The starting design is a 64-residue minibinder that lays its β-strands against a chagasin domain-containing protein (proteinase inhibitor family I42) from an unclassified Spirochaetota bacterium.

Target sequence: MEKTDAIQLKGMTNVTAAIGDEFVYSGVVHGSVGFTMSYQFDGDPAIEMTGETLEYFHPEKMKAGMKGADEATLTWKFKAVAAGKVTVHFIKEYRFKEESRETIKIIVK

Starting design: MIELIDVTYYDGNPIYVFRVEDGDESATVYVNVSEDEDGNIEIYVFIKYDDDLRYDAFLITIPQ

Modelled complex:
């Protein structure tokens, strides 16, 4: 099996990477109730977001028109595009009030 | 067009789910009616647009 895995950021504190490396972060959201997630970069422009996907827990209900079943996993993909030091914050809110954040410092060489 | 398409519940509180279409825009709008910890009425609105992952949200608090 060929390796092209993205670096899983969840649970990490400090990451060293090379230009071209890819990263992924996932978290649970529930928009209809008020649970949302965002990210913020601080520092050098070393990392870019390259993909964003939403995977509903009950896609069969969503397809059947039962749109109230909207709890989901939100996933972001990132790519290292330049050498530098960047800090990324993943911020979870409930109805505009921050509940938690996860902060990862990334060094791209 | 505005059409109620679903009603679901979270923590015993209703979420009214509307299909909304206006010209080139379409969305699913969720209206969650609950109480906050102080007994005030909260109306949380979440607007999920049909394009990709875009949304808007706002909160109305009605003091009791």
């Amino acid at each position: 099996m060929e390796k092209t895995d993205a670096i899983q950021l969840k649970g990490m504190t400090n990451v060293t990477a090379a230009i071209g490396d890819e990263f992924v972060y996932s978290g649970v959201v529930h928009g209809s109730v008020g649970f949302t997630m965002s990210y913020q970069f601080d520092g050098d422009p070393a990392i870019e977001m390259t993909g964003e996907t939403l995977e509903y827990f009950h896609p069969e209900k969503m397809k059947a028109g039962m749109k109230g079943a909207d709890e989901a996993t939100l996933t972001w993909k990132f790519k290292a595009v330049a050498a530098g030091k960047v800090t990324v914050h993943f911020i979870k809110e409930y109805r505009f009030k921050e509940e938690s954040r996860e902060t990862i410092k990334i060094i791209v060489k | 067009m505005i059409e109620l398409i679903d009603v679901t519940y979270y923590d015993g509180n209703p979420i009214y789910v509307f299909r909304v279409e206006d010209g080139d825009e379409s969305a699913t709008v969720y209206v969650n009616v609950s109480e906050d910890e102080d007994g005030n009425i909260e109306i949380y609105v979440f607007i999920k647009y049909d394009d990709d992952l875009r949304y808007d949200a706002f909160l109305i608090t009605i003091p009791q």

At the centre, binder Y44 and F46 cover the target's short G31–V33 helix, with Y10 and I15 alongside. Binder I5, D6, T8 and Y30 meet the target's M66–D70 loop, while S34, E42, A57 and L59 face the target's R95 and F96. Binder L53 and Y55 rest on target strands at E52–L54 and T36, respectively.

All structures and effects are computed, not measured, with each outcome drawn from comparing predicted interfaces. Mutations are made in the binder and judged against the current lead, initially the starting design.

## Trial 1: D6S and I15V

Evaluating D6S with I15V suggests poorer binding. On the first strand, serine loses aspartate's packing on target M66 and its hydrogen bond to the G68 backbone. On the second, valine no longer packs on target S32. Both side chains may be too short.

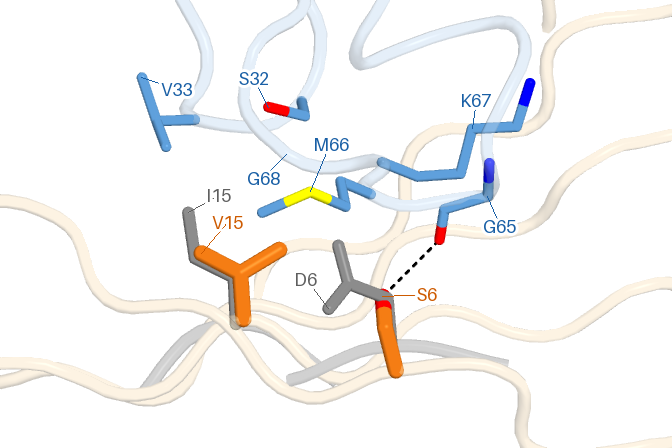
D6S and I15V near target S32, V33 and G65–G68, with old side chains gray, new ones orange and target residues blue. Only one of the repeated predictions is pictured each time, with dashes for its possible hydrogen bonds; the text follows the consensus of the predictions, so the two can differ.

## Trial 2: Y30F and L53F

Provided Y30F and L53F are present, the binder's hold is predicted to loosen greatly. Loop residue F53 keeps leucine's partners. F30, on the third strand, loses the hydrogen bond to the target's K67 backbone and the packing on D70. Binder D6 also loses its backbone partner, so the missing hydroxyl may help anchor this whole edge.

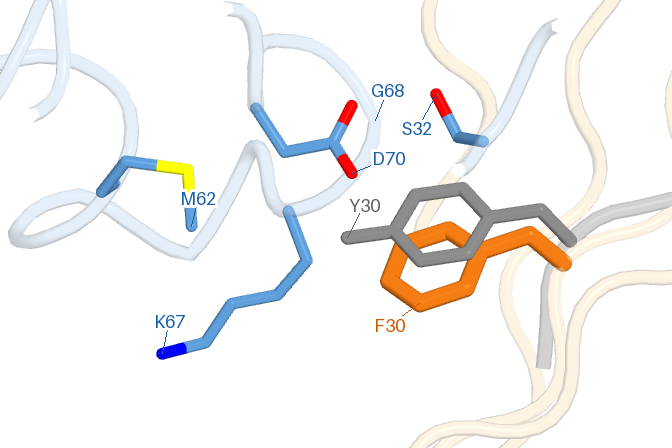
Y30F beside target S32, M62, K67, G68 and D70.

## Trial 3: K48Y and L59F

K48Y with L59F renders the binder much less potent in the model, with no reliable placement on the target. Originally, K48 only grazes target L54 and Y56, while L59 packs on R95 and F96. Either new ring might crowd the interface.

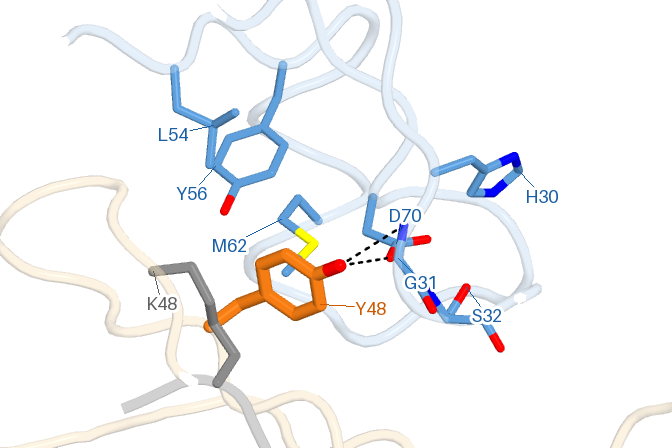
K48Y with target H30–S32, L54, Y56, M62 and D70.

## Trial 4: Y10D and L53Q

Modelling Y10D with L53Q suggests far poorer binding and leaves the binder's position uncertain. The mutations replace a ring lying on target H30 and V33 and a leucine lying on E52–L54. Polar substitutes plausibly cover these surfaces less well.

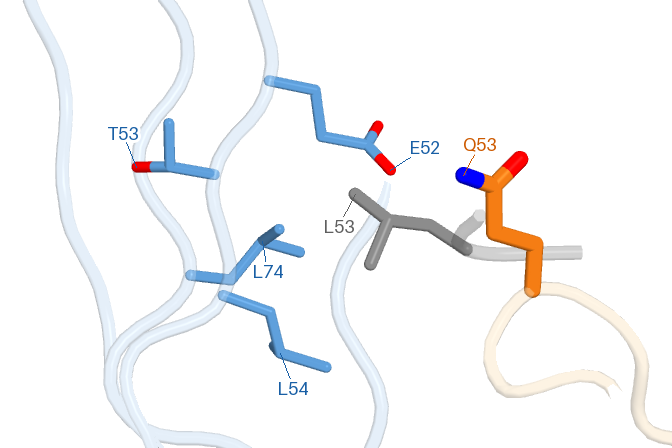
L53Q near target E52–L54 and L74.

## Trial 5: Y44K and L53V

With Y44K and L53V, the predicted hold loosens sharply and no dependable complex emerges. Y44, on the fourth strand, spans the target's S32–G34, R95 and F96. Lysine would remove that broad ring and bring positive charge near the arginine, while valine shortens the binder's loop contact.

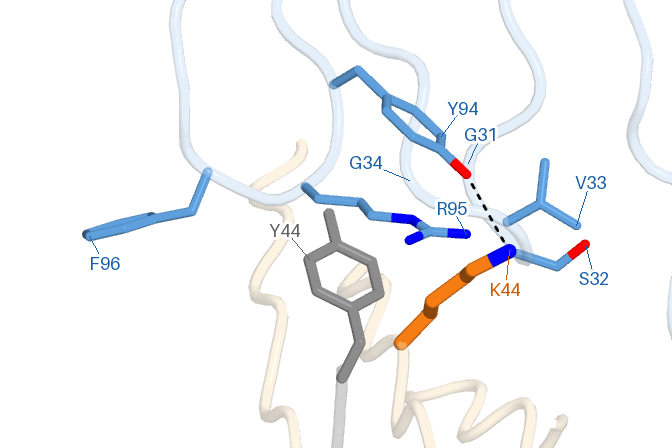
Y44K with target G31–G34 and Y94–F96.

## Trial 6: Y10F and F46L

Y10F with F46L leaves the binder far less potent, by prediction. F10 still covers target H30 and V33, but L46 keeps only G31, losing S32. Binder I5 and Y30 also lose contacts with the target's K67 loop, perhaps because the smaller central residue seats the sheet differently.

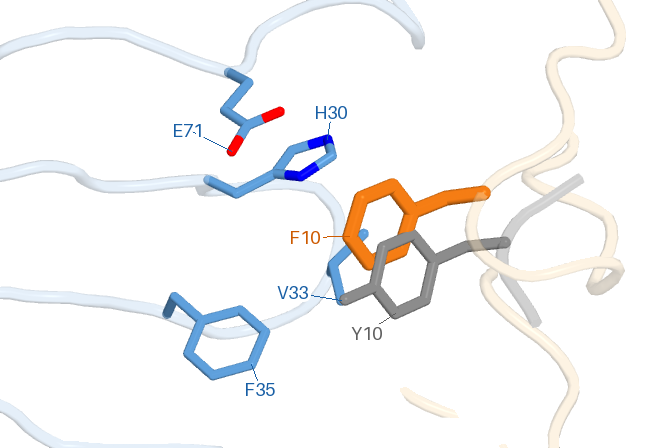
Y10F beside target H30, V33, F35 and E71.

## Trial 7: D6E and N32K

Assessing D6E with N32K suggests much poorer binding, without a trustworthy arrangement. Glutamate lengthens the acid facing target M66 and G68. Binder N32 lightly brushes target S32, V33 and R95, so a lysine there could be crowded or repelled.

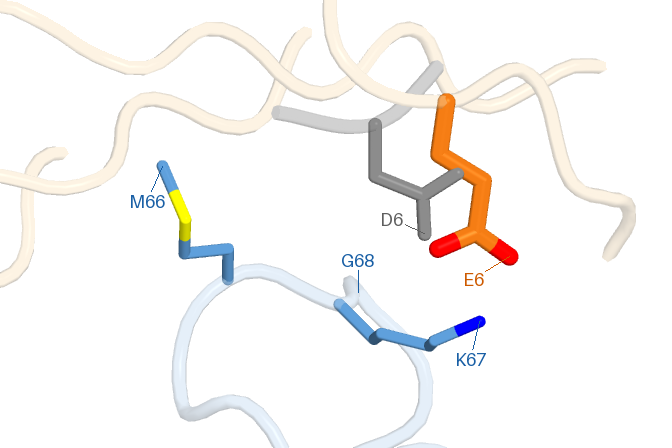
D6E beside target M66–G68.

## Trial 8: V17L and Y44F

Once V17L and Y44F are present, the hold is expected to weaken greatly, and the model cannot settle the binder. Leucine enlarges a residue that just reaches target K67 and G68, while phenylalanine removes the central tyrosine's hydroxyl. The lead's contacts do not explain so large an effect.

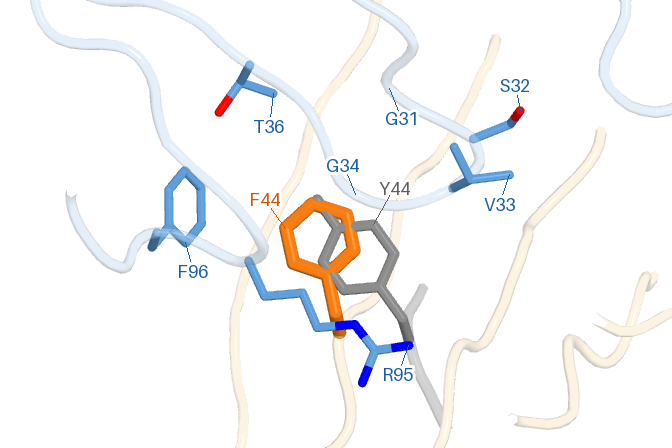
Y44F with target G31–G34, T36, R95 and F96.

## Trial 9: L53G and Y55R

L53G with Y55R makes the modelled binder far less potent. The original residues pack on target E52–L54 and T36, whereas neither replacement keeps a stable contact. This flank appears to need side chains that lie against the target's strands.

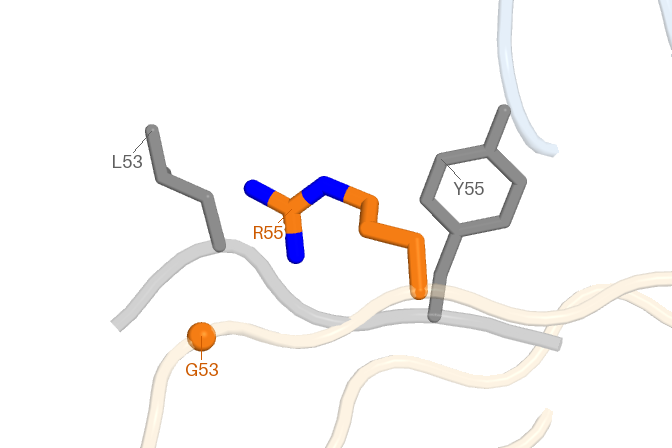
L53G and Y55R, with the old binder laid onto the new pose and no target residue close enough to draw.

## Trial 10: Y30P and E42I

Evaluating Y30P with E42I suggests poorer binding. Proline, generally ill suited to strands, keeps target S32 but loses K67 and D70. Isoleucine gives up the salt bridge to target R95. New packing by binder T8 and I15, on target A69 and G68 respectively, apparently fails to compensate.

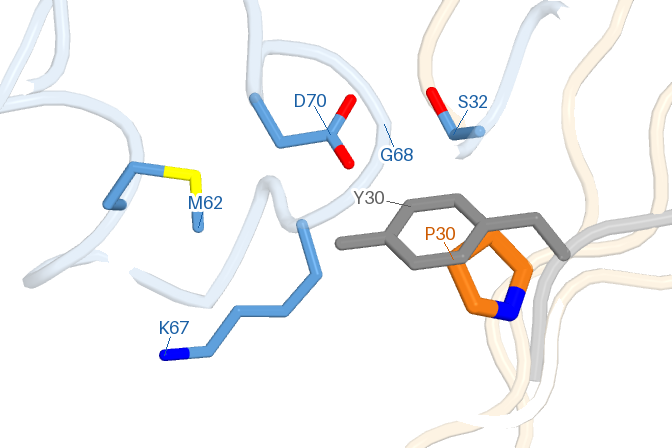
Y30P with target S32, M62, K67, G68 and D70.

## Trial 11: T8N and E42W

Given T8N and E42W, the predicted hold loosens markedly. N8 still packs on target G68. W42 loses the salt bridge to target R95 and finds no lasting partner, and binder S34 loses its hydrogen bond to that arginine. Tryptophan may be too bulky here.

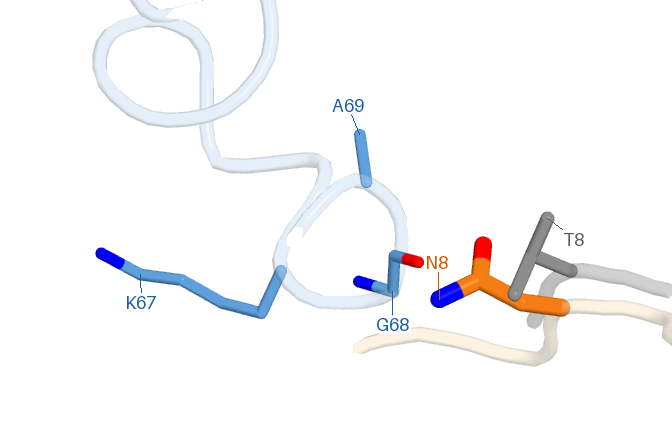
T8N beside target K67–A69.

## Trial 12: D6E and E42A

D6E with E42A renders the binder more potent in the model, and both mutations enter the current lead. E6 retains the target M66 and G68 contacts and adds a hydrogen bond to the K67 backbone, plausibly through its longer reach. A42 gives up the salt bridge to target R95, which is therefore dispensable here. Binder N32 bonds to that arginine, but does so in several weaker variants too. In hindsight, N32K is the likelier liability in trial 7.

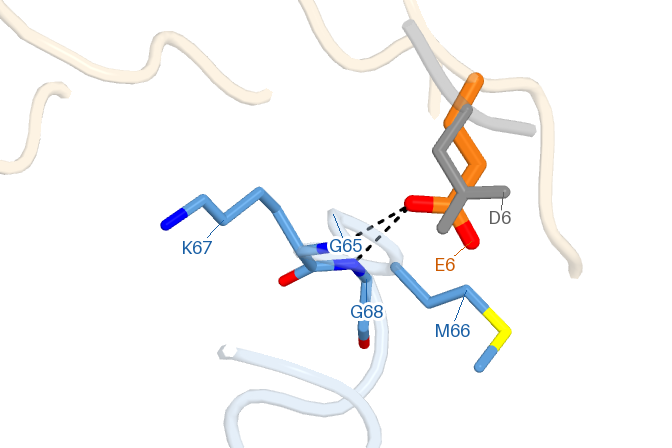
D6E beside target G65–G68.

## Trial 13: Y44P and A57M

Modelling Y44P with A57M suggests far poorer binding, with no credible docking. Proline removes the central ring and probably disturbs its strand. Methionine enlarges a residue resting on target F96, but its own effect cannot be separated.

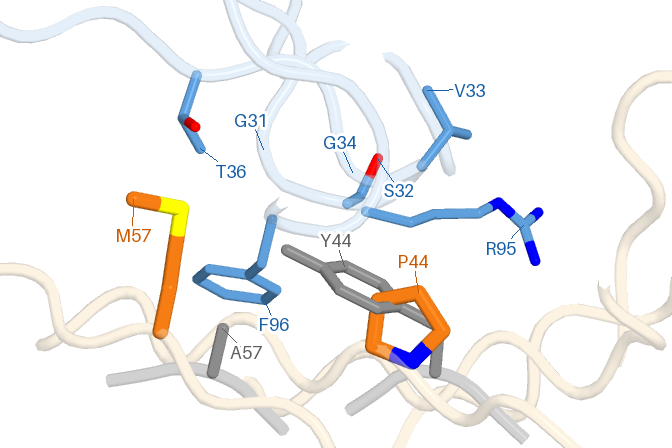
Y44P and A57M with target G31–G34, T36, R95 and F96.

## Trial 14: A42S and L59P

Provided A42S and L59P are present, the hold is expected to loosen greatly, and the binder's placement becomes unreliable. Serine is a small change at a position hardly touching target R95. Proline seems more disruptive, replacing the leucine on target F96 and removing a backbone NH from the fifth strand.

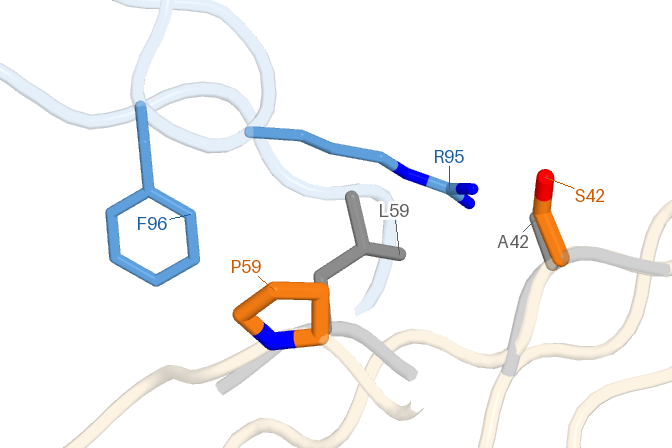
A42S and L59P near target R95 and F96, with the variant laid onto the earlier design's pose.

## Trial 15: Y44R and F58M

Y44R with F58M leaves the binder much less potent by prediction, with no well-defined complex. Arginine would trade the central ring for a positive charge near target R95. Binder F58 only skims target F96, so methionine there may matter more to the fold.

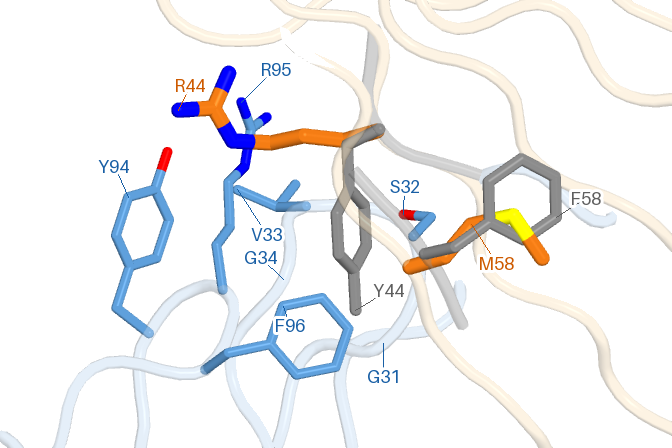
Y44R and F58M near target G31–G34 and Y94–F96, with the variant laid onto the earlier design's pose.

## Trial 16: T28Y and A57V

Assessing T28Y with A57V suggests poorer binding. Each position keeps its target partner, K67 and F96 respectively. Binder I5, I15 and Y30 lose packing, however, so the added bulk may shift the sheet without gaining anything.

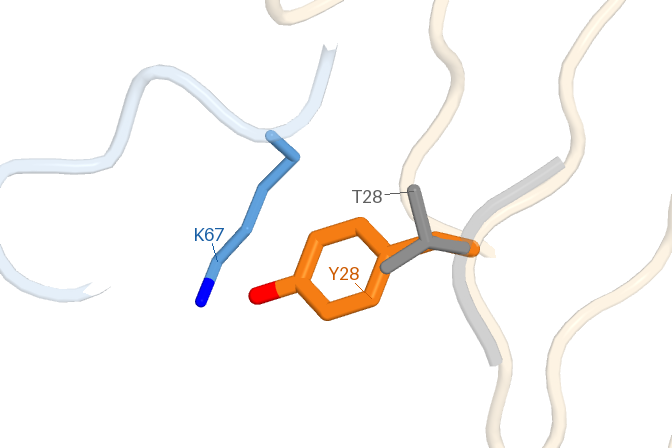
T28Y beside target K67.

## Trial 17: L53Y and A57R

With L53Y and A57R, the predicted hold tightens, and both are carried forward. Y53 keeps target E52 and L54, reaches the hydrophobic V29 and L74, and hydrogen-bonds to the M37 backbone, while its own backbone bonds to E52. R57 still packs on target F96 and adds a salt bridge to E93 and hydrogen bonds to T36 and the R95 backbone.

Both side chains seem to succeed by pairing reach with a polar tip, though neither is tested alone. The gain comes despite binder N32 and S34 losing their bonds to target R95, and binder D52 approaching the like-charged target E52.

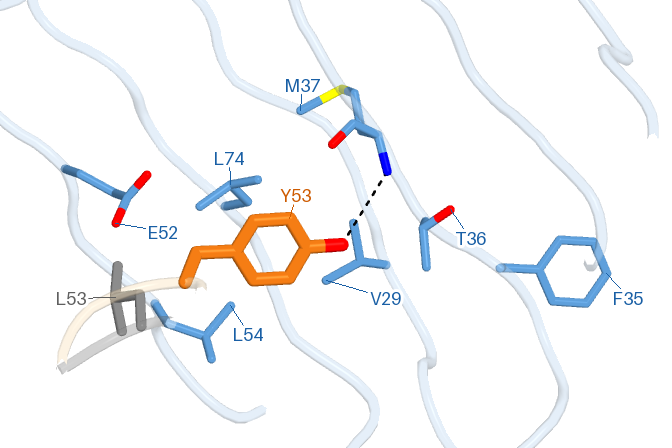
L53Y among target V29, F35–M37, E52, L54 and L74.

## Trial 18: Y44A and F46Y

Y44A with F46Y renders the modelled binder far less potent, and its position cannot be established. Alanine strips away the ring covering target V33, G34 and R95. Tyrosine adds a hydroxyl where F46 packs on target G31, S32 and T36, possibly leaving too little room.

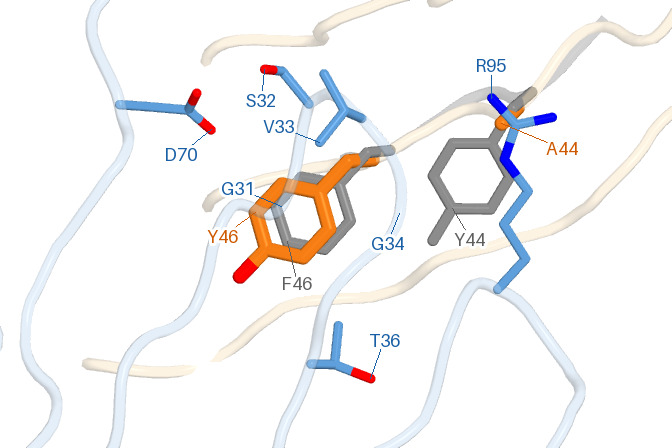
Y44A and F46Y near target G31–G34, T36, D70 and R95, with the variant laid onto the earlier design's pose.

## What the target asks of a binder

The best design overall comes from trial 17 and carries D6E, E42A, L53Y and A57R. Its interface is modelled with confidence, and it is predicted to bind far better than the starting design.

Final design: MIELIEVTYYDGNPIYVFRVEDGDESATVYVNVSEDEDGNIAIYVFIKYDDDYRYDRFLITIPQ

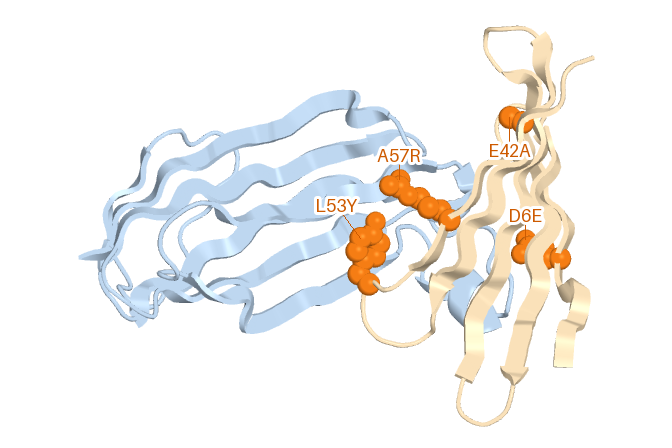
The final complex, with the target pale blue, the binder pale orange and side chains that differ from the start as orange spheres.

The predictions favor an aromatic centre, with binder Y44, F46 and Y10 over the target's H30–G34 stretch. The target's M66–G68 loop offers backbone partners, which suit a long acid at binder position 6 and a tyrosine at 30. On the other flank, the favored residues are tyrosine at 53, joining hydrophobic packing to hydrogen bonding, and arginine at 57, reaching target E93. Binder Y55 and L59 supply packing on target T36 and F96, while alanine suffices at 42.

The same predictions argue against replacing Y44 or Y30, placing proline in the strands, shrinking the residues that pack, and putting positive charge at binder positions 32 or 44 beside target R95. Because every trial changes two residues, these preferences remain inferences from pairs.